Designing a helical minibinder against an aspartate-rich patch

The target is an alpha-D-phosphohexomutase C-terminal domain-containing protein from a Gemmatimonadota bacterium, and the site poses an awkward chemical problem. Aspartates crowd together where a loop enters a helix, with little hydrophobic surface among them. Carboxylates are well solvated, so a binder must repay the cost of any water it displaces. All structures and outcomes here are computed, so read every effect on binding as a prediction rather than a measurement.

Target sequence: MARSRQPLARIVGRLPQYTIEKHKVSDVDDDDLQRAIRQLIEHYPGAERHPVEDGVKLYIEGGRKCPWIHLRPSNTEPVVRIIAESASADQARQLCDLAAKGLQG

The starting binder, with 79 residues and two helices: SDEEERRRRNARIRARYQRRIDGIQARKARIKRALRQFAARNGEGSAATRRAKAIASARLRRLISRIRILKQLMAIYAQ

Here is the predicted structure of the unmutated complex.
Amino acid sequence: MARSRQPLARIVGRLPQYTIEKHKVSDVDDDDLQRAIRQLIEHYPGAERHPVEDGVKLYIEGGRKCPWIHLRPSNTEPVVRIIAESASADQARQLCDLAAKGLQG
Amino acid sequence: SDEEERRRRNARIRARYQRRIDGIQARKARIKRALRQFAARNGEGSAATRRAKAIASARLRRLISRIRILKQLMAIYAQ
């Protein structure tokens, strides 16, 4: 059988393209975090909450791969960091924007 | 029993702390709402809005700190 040798750049190009978006929201506390989580689940009722060591991670479509969003509170400052990953840059940004709106009330 | 009496006393204490927390949360919400209204009237990126955000941030940080302390005190009486 002919063995397919592909350059690394071509192999990487076949992998799913994922976008990670990061936001930081200041002057927020745990009550704001819980509100943001509730609002995300209301908007995405199929979301699966996954316990993590820092904050809350949601798999938006119930899967473990993508899209997901992670809201991570700071231990020392009234700040929550938002990280979202999606195959769609627009969706990753929309997830972060929705989370930030929930945090800011 | 003594344990049941303690649990009832602790629940009353937690309720008092919770009422204080609720009041501070309402003040937080009013500050955030006032800032949003101010920014809408004066322009999100205006100098006036930037000054208002700095004032609000200082007040919000103090309120958030008070809530954290009250929750720590309330946790002493979790049982």

The model cannot place this binder on the target with confidence. Each step makes substitutions in the incumbent, the best design so far, and is judged against it.

Step 1. For Lys28Arg with Arg36Met, the model expects binding to fall. Both lie on the binder's first helix: one exchanges an amine for a broader guanidinium group, and the other removes a positive charge. Losing charge could matter near aspartates, but neither design docks reliably enough to test that idea. The start remains the incumbent.

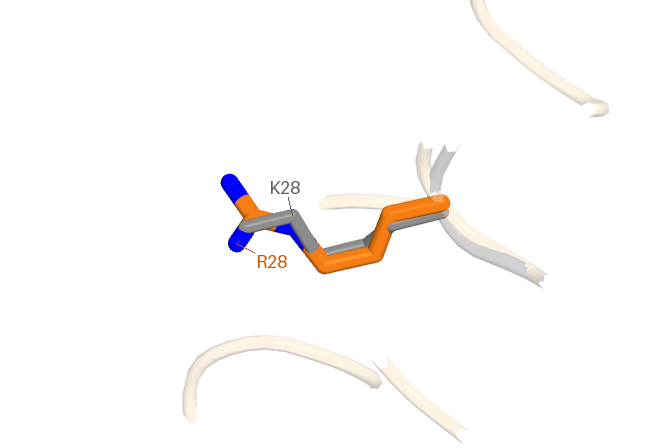
Lys28Arg, with the old binder overlaid on the new pose; close-ups show old side chains in gray, new ones in orange and target residues in blue, though none is near enough here. Dashes in these pictures mark polar contacts in a single prediction; only those that persist from model to model count as bonds in the text.

Step 2. Introducing Gln18Arg, Gln25His and Ser57Arg into the binder lowers its predicted affinity. The first helix gains an arginine and an imidazole ring, while a small hydroxyl on the second gives way to a long cation. With no dependable pose, contacts cannot explain the loss, but extra positive charge is evidently not sufficient. All three are dropped.

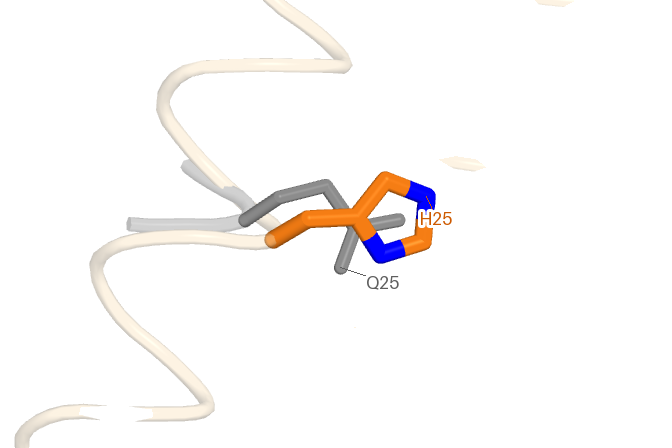
Gln25His, with the old binder overlaid on the new pose and no target residue in range.

Step 3. Our model suggests that Gln25Tyr with Arg61Asn hinders recognition of the target. A flexible amide on the first helix becomes a bulky aromatic, and the second helix loses a long, charged side chain. Either could be responsible, since the placement stays uncertain. The incumbent stands.

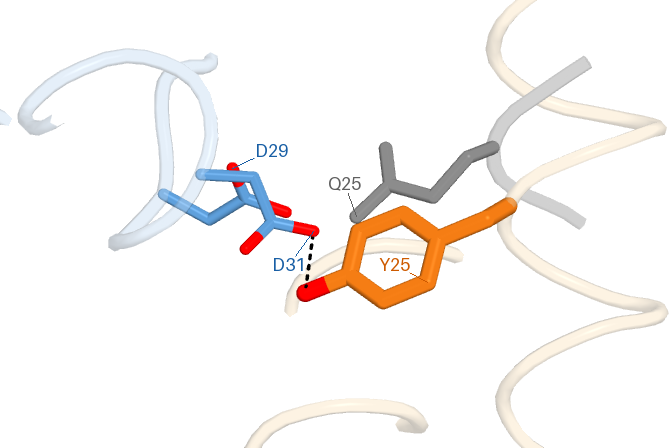
Gln25Tyr beside target Asp29 and Asp31.

Step 4. Leu60Phe with Ile64Val is likely, relative to the incumbent, detrimental to binding. These positions sit a turn apart on the second helix. Both stay hydrophobic, one growing and one shrinking, so shape may matter here, although no trustworthy contacts confirm it. The pair is discarded.

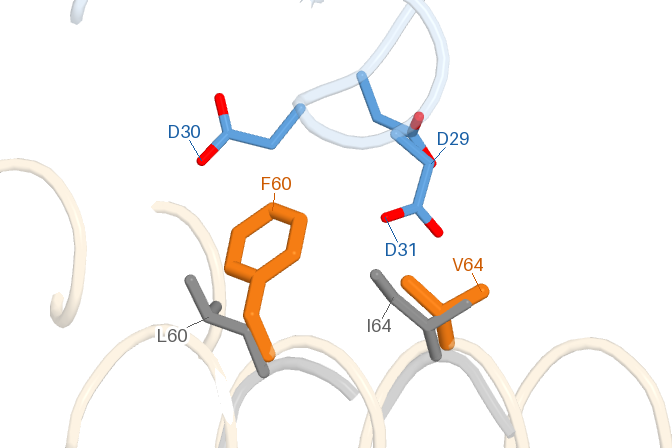
Ile64Val and Leu60Phe near target Asp29, Asp30 and Asp31, with the old binder overlaid on the new pose.

Step 5. For Lys32Arg with Lys71Gln, computed binding is lower. The first helix keeps its charge in a different form, while the second trades a cation for a neutral amide. No firm pose emerges, and a joint result cannot tell us how either substitution behaves alone. Neither is kept from this step.

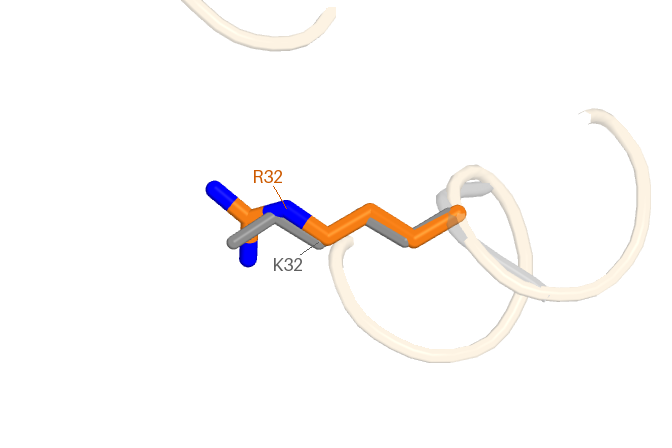
Lys32Arg, with the old binder overlaid on the new pose and no target residue nearby.

Step 6. Were the binder to take on Ser57Leu and Ile67Glu, the predicted result would be a loss of binding. On the second helix, a hydrogen-bonding hydroxyl disappears and a hydrophobic residue becomes acidic. The new carboxylate might repel the target or unsettle the binder's own packing, but the docking is too uncertain to say. The incumbent is unchanged.

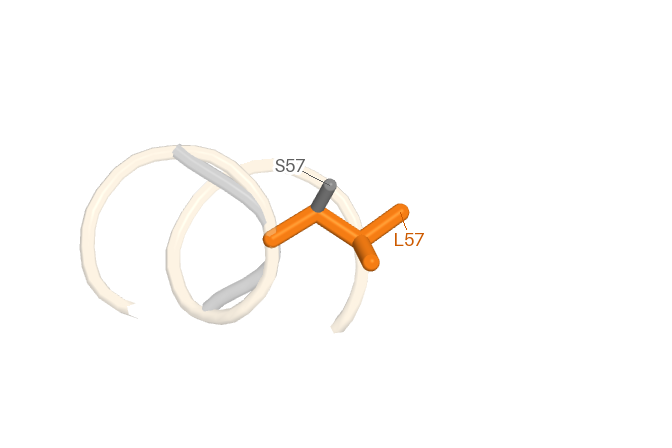
Ser57Leu, with the old binder overlaid on the new pose and no target residue close enough to draw.

Step 7. For Lys28Gln, Leu60Asn and Arg61Gln together, the model expects binding to fall. Neutral amides replace two cations and a hydrophobic residue across the two helices. Amides can donate hydrogen bonds to carboxylates but cannot offset their charge, a plausible handicap that the unresolved pose leaves unconfirmed. The set is rejected.

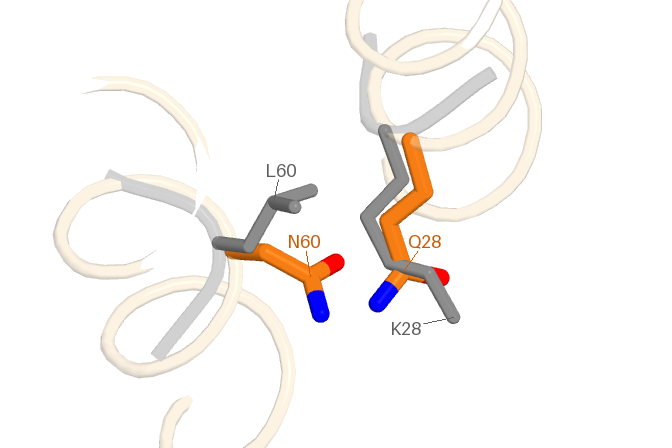
Lys28Gln and Leu60Asn, with the old binder overlaid on the new pose and no target residue in range.

Step 8. Introducing Ala54Arg and Ala75Lys leaves predicted affinity about where it was. Two small residues on the second helix become long cations, yet the binder finds no settled position. As in step 2, raising net charge does not by itself define an interface. A tie leaves the incumbent in place.

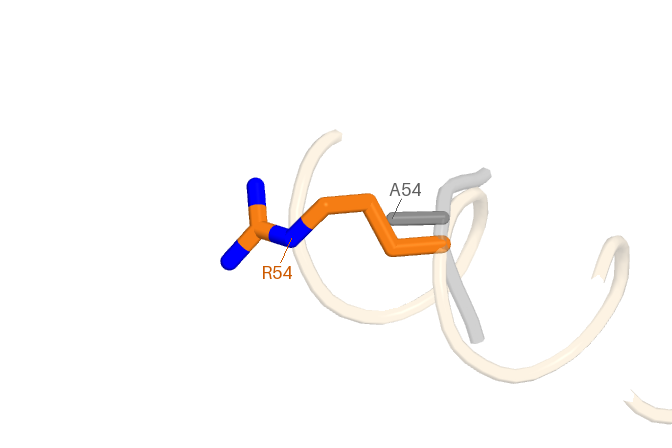
Ala54Arg, with no target residue close enough to draw.

Step 9. Our model suggests that Gln25Lys with Ala47Pro has little effect on recognition. The first helix gains a cation, and proline enters near the beginning of the second, where helices tolerate it best. The pair seems to be accommodated, though there are no reliable contacts to inspect. It is not adopted.

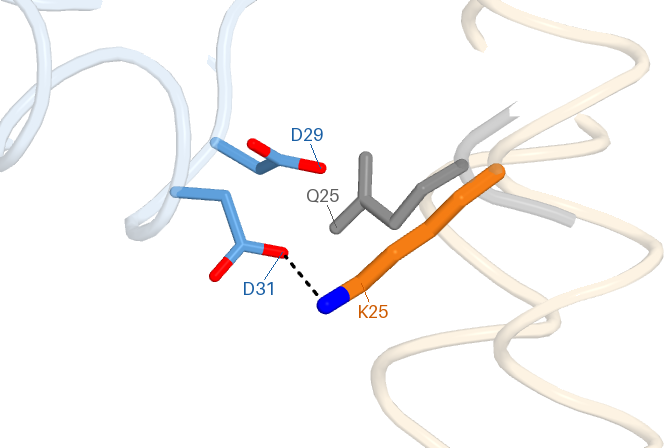
Gln25Lys beside target Asp29 and Asp31.

Step 10. Lys28Ser with Leu60Lys is likely to weaken binding relative to the incumbent. Net charge is preserved, but a cation leaves the first helix and another replaces a hydrophobic residue on the second. The pose remains doubtful, so we can only infer that the location of each chemical group matters. We keep the incumbent.

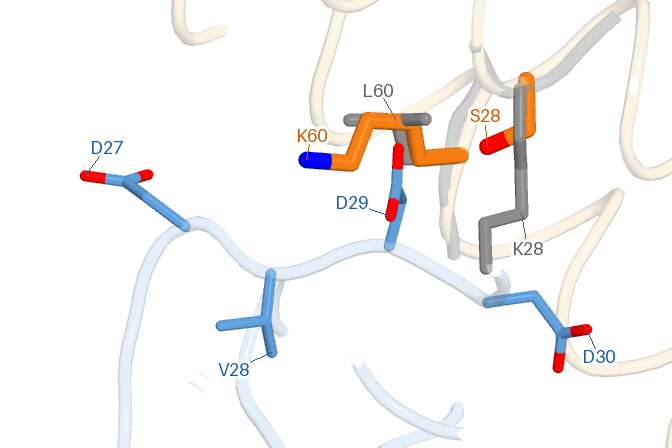
Lys28Ser and Leu60Lys near target Asp27, Val28, Asp29 and Asp30, with the old binder overlaid on the new pose.

Step 11. For Lys28Tyr, Arg36Ser and Ser57Lys, modelled binding is lower. The first helix loses two cations, and the second gains one in place of its small serine. Each position has already figured in a losing step, but without a credible complex the blame cannot be divided. None is retained.

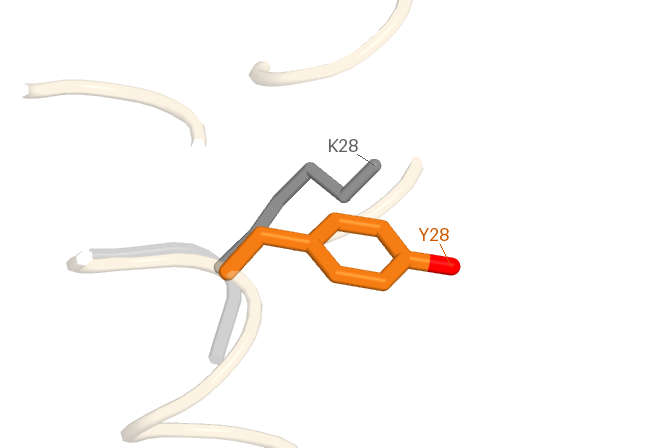
Lys28Tyr, with the old binder overlaid on the new pose and no target residue nearby.

Step 12. Were the binder to adopt Gln25Ile, Lys28Gln and Arg36Lys, we would predict a loss of binding. Along one side of the first helix, this removes an amide, neutralizes a charge and shortens a cation. That face may need its hydrogen-bond donors, although the model offers no secure contacts as evidence. The incumbent survives.

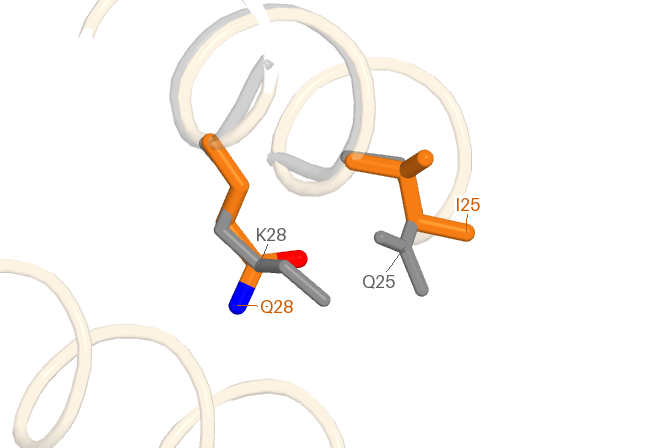
Lys28Gln and Gln25Ile, with the old binder overlaid on the new pose and no target residue in range.

Step 13. For Glu5Tyr with Gln25Arg, the model expects binding to hold roughly steady. The first helix loses an acid near its beginning and gains a cation farther along, with docking still unresolved. As in step 9, a long, positive residue at position 25 brings no evident gain. The pair is set aside.

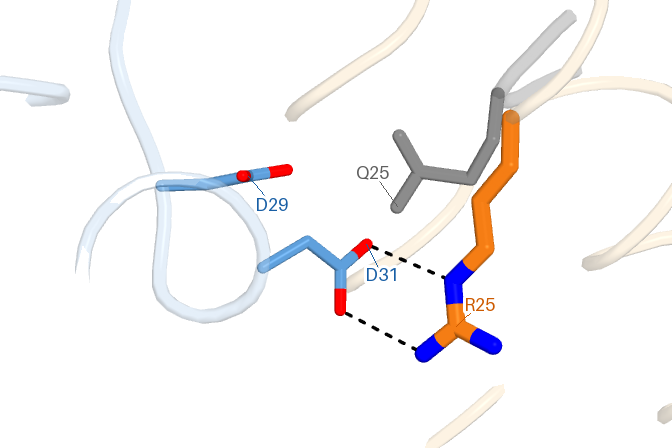
Gln25Arg beside target Asp29 and Asp31.

Step 14. Introducing Ile64Arg and Lys71Asn lowers the binder's predicted affinity. On the second helix, a branched hydrophobic residue becomes charged and a lysine becomes a short amide. Lost packing or a misplaced charge could explain this, but the pose is too unreliable to decide. Both are discarded.

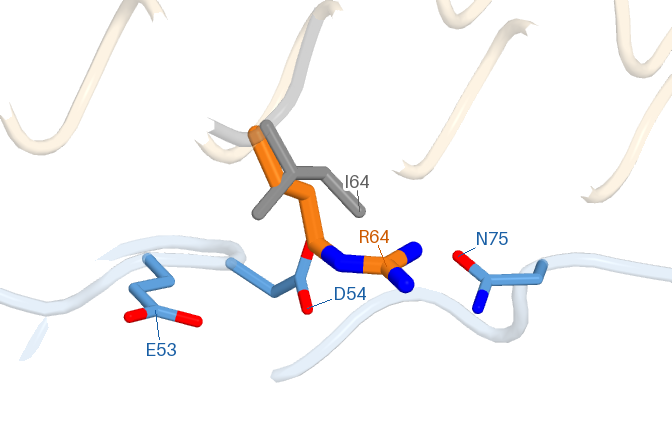
Ile64Arg near target Glu53, Asp54 and Asn75, with the old binder overlaid on the new pose.

Step 15. Our model suggests that Arg36Lys with Ile64Val hinders recognition. Both are conservative, keeping a charge on the first helix and a branched hydrocarbon on the second, but both reduce the side chain. Reach or bulk may therefore count at one of these positions, though again no dependable contacts are available. The start is still the incumbent.

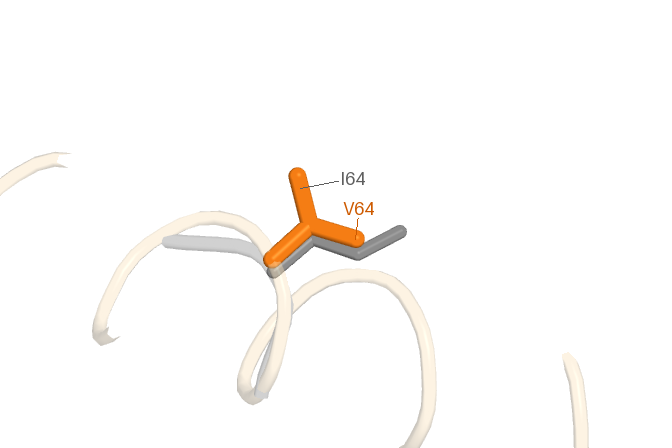
Ile64Val, with the old binder overlaid on the new pose and no target residue nearby.

Step 16. Ile13Gln, Ala29Ser and Lys32Arg together are likely, relative to the incumbent, highly beneficial for binding. All lie on the first helix, and the previously unplaced binder now docks with confidence. Its Arg32 forms a salt bridge with target Asp32, donates a hydrogen bond to the backbone of target Asp27 and rests against target Gln104, despite the like charge of target Arg35 nearby. Binder Ser29 only grazes target Gly105, and binder Gln13 makes no persistent contact. Arginine looks like the main contributor, since guanidinium can donate hydrogen bonds in several directions, but no variant isolates it. It also appeared in the losing step 5, so its companions matter. All three are carried forward in the new incumbent.

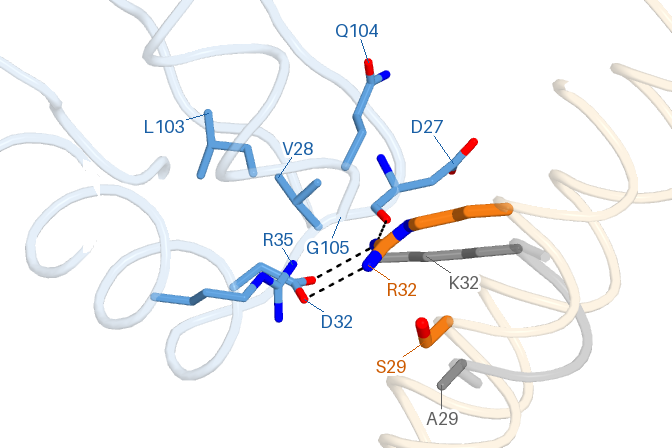
Lys32Arg and Ala29Ser among target Asp27, Val28, Asp32, Arg35, Leu103, Gln104 and Gly105.

Step 17. For Gln37Glu with Ser65Ala, predicted binding is higher. Neither position, on the first and second helix respectively, touches the target consistently before or after, so contacts do not explain the gain. Alanine favors helices more than serine does, and glutamate might pair with the binder's own cations, so a steadier fold is one possibility. Both join the incumbent.

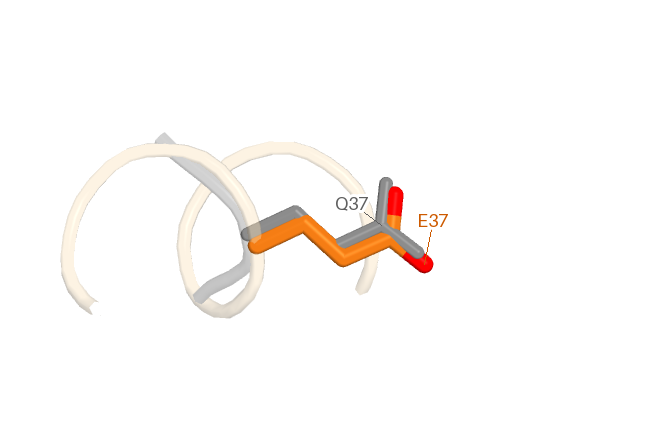
Gln37Glu, with no target residue close enough to draw.

Step 18. Were the binder to take on Glu3Asp and Gln25Asn, the expected result would be an improvement in binding. Each shortens a side chain on the first helix by a methylene. Position 3 stays clear of the target, while binder Asn25 hydrogen-bonds to and lies against target Asp31, just as Gln25 did. The shorter amide may make that bond at less cost in flexibility, but the unchanged contacts cannot establish this or exclude a role for binder Asp3. Both are kept.

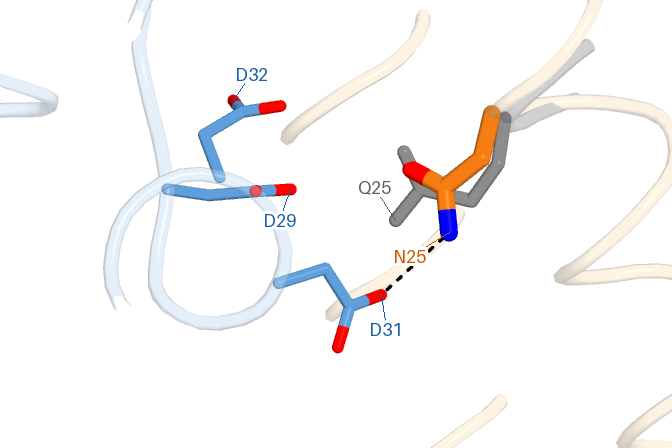
Gln25Asn beside target Asp29, Asp31 and Asp32.

The design from step 18 is the best overall, with a confident modelled interface and far better predicted binding than the start. It carries Glu3Asp, Ile13Gln, Gln25Asn, Ala29Ser, Lys32Arg, Gln37Glu and Ser65Ala.

Final sequence: SDDEERRRRNARQRARYQRRIDGINARKSRIRRALREFAARNGEGSAATRRAKAIASARLRRLIARIRILKQLMAIYAQ

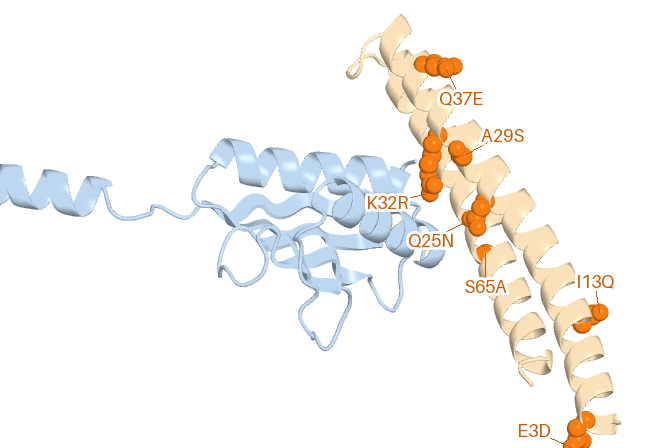
The whole final complex, with the target in pale blue, the binder in pale orange and side chains that differ from the start as orange spheres.

What the predictions favor at this site is a set of well-placed cations and hydrogen-bond donors around a small hydrophobic contact. On the binder's first helix, Asn25 offers a short amide to target Asp31, and Lys28 forms salt bridges with target Asp29 and Asp32. Binder Arg32 links target Asp32 to the backbone of target Asp27, while binder Arg36 hydrogen-bonds to the backbone of target Gln104. Lysine keeps the charge at position 36 but may lack the reach.

On the second helix, Ser57 supplies a small hydroxyl to target Asp27, and Arg61 pairs with that same aspartate while leaning on target Pro78. Binder Leu60 also lies against target Asp27, and binder Ile64 covers target Asp27, Val28, Asp29 and Pro78, so aliphatic side chains appear to suit both positions. Binder Lys71 forms a salt bridge with target Asp31, and losing it may be why step 5 fails despite including Arg32.

Every losing step disturbs at least one of binder positions 28, 36, 57, 60, 61, 64 and 71. Those steps combine substitutions and lack reliable poses, so individual causes remain inferences. Even so, the predictions argue against removing or swapping the cations at 28, 36, 61 and 71, enlarging Ser57, reshaping Leu60 and Ile64 or making them polar, and adding positive charge without a target partner to receive it.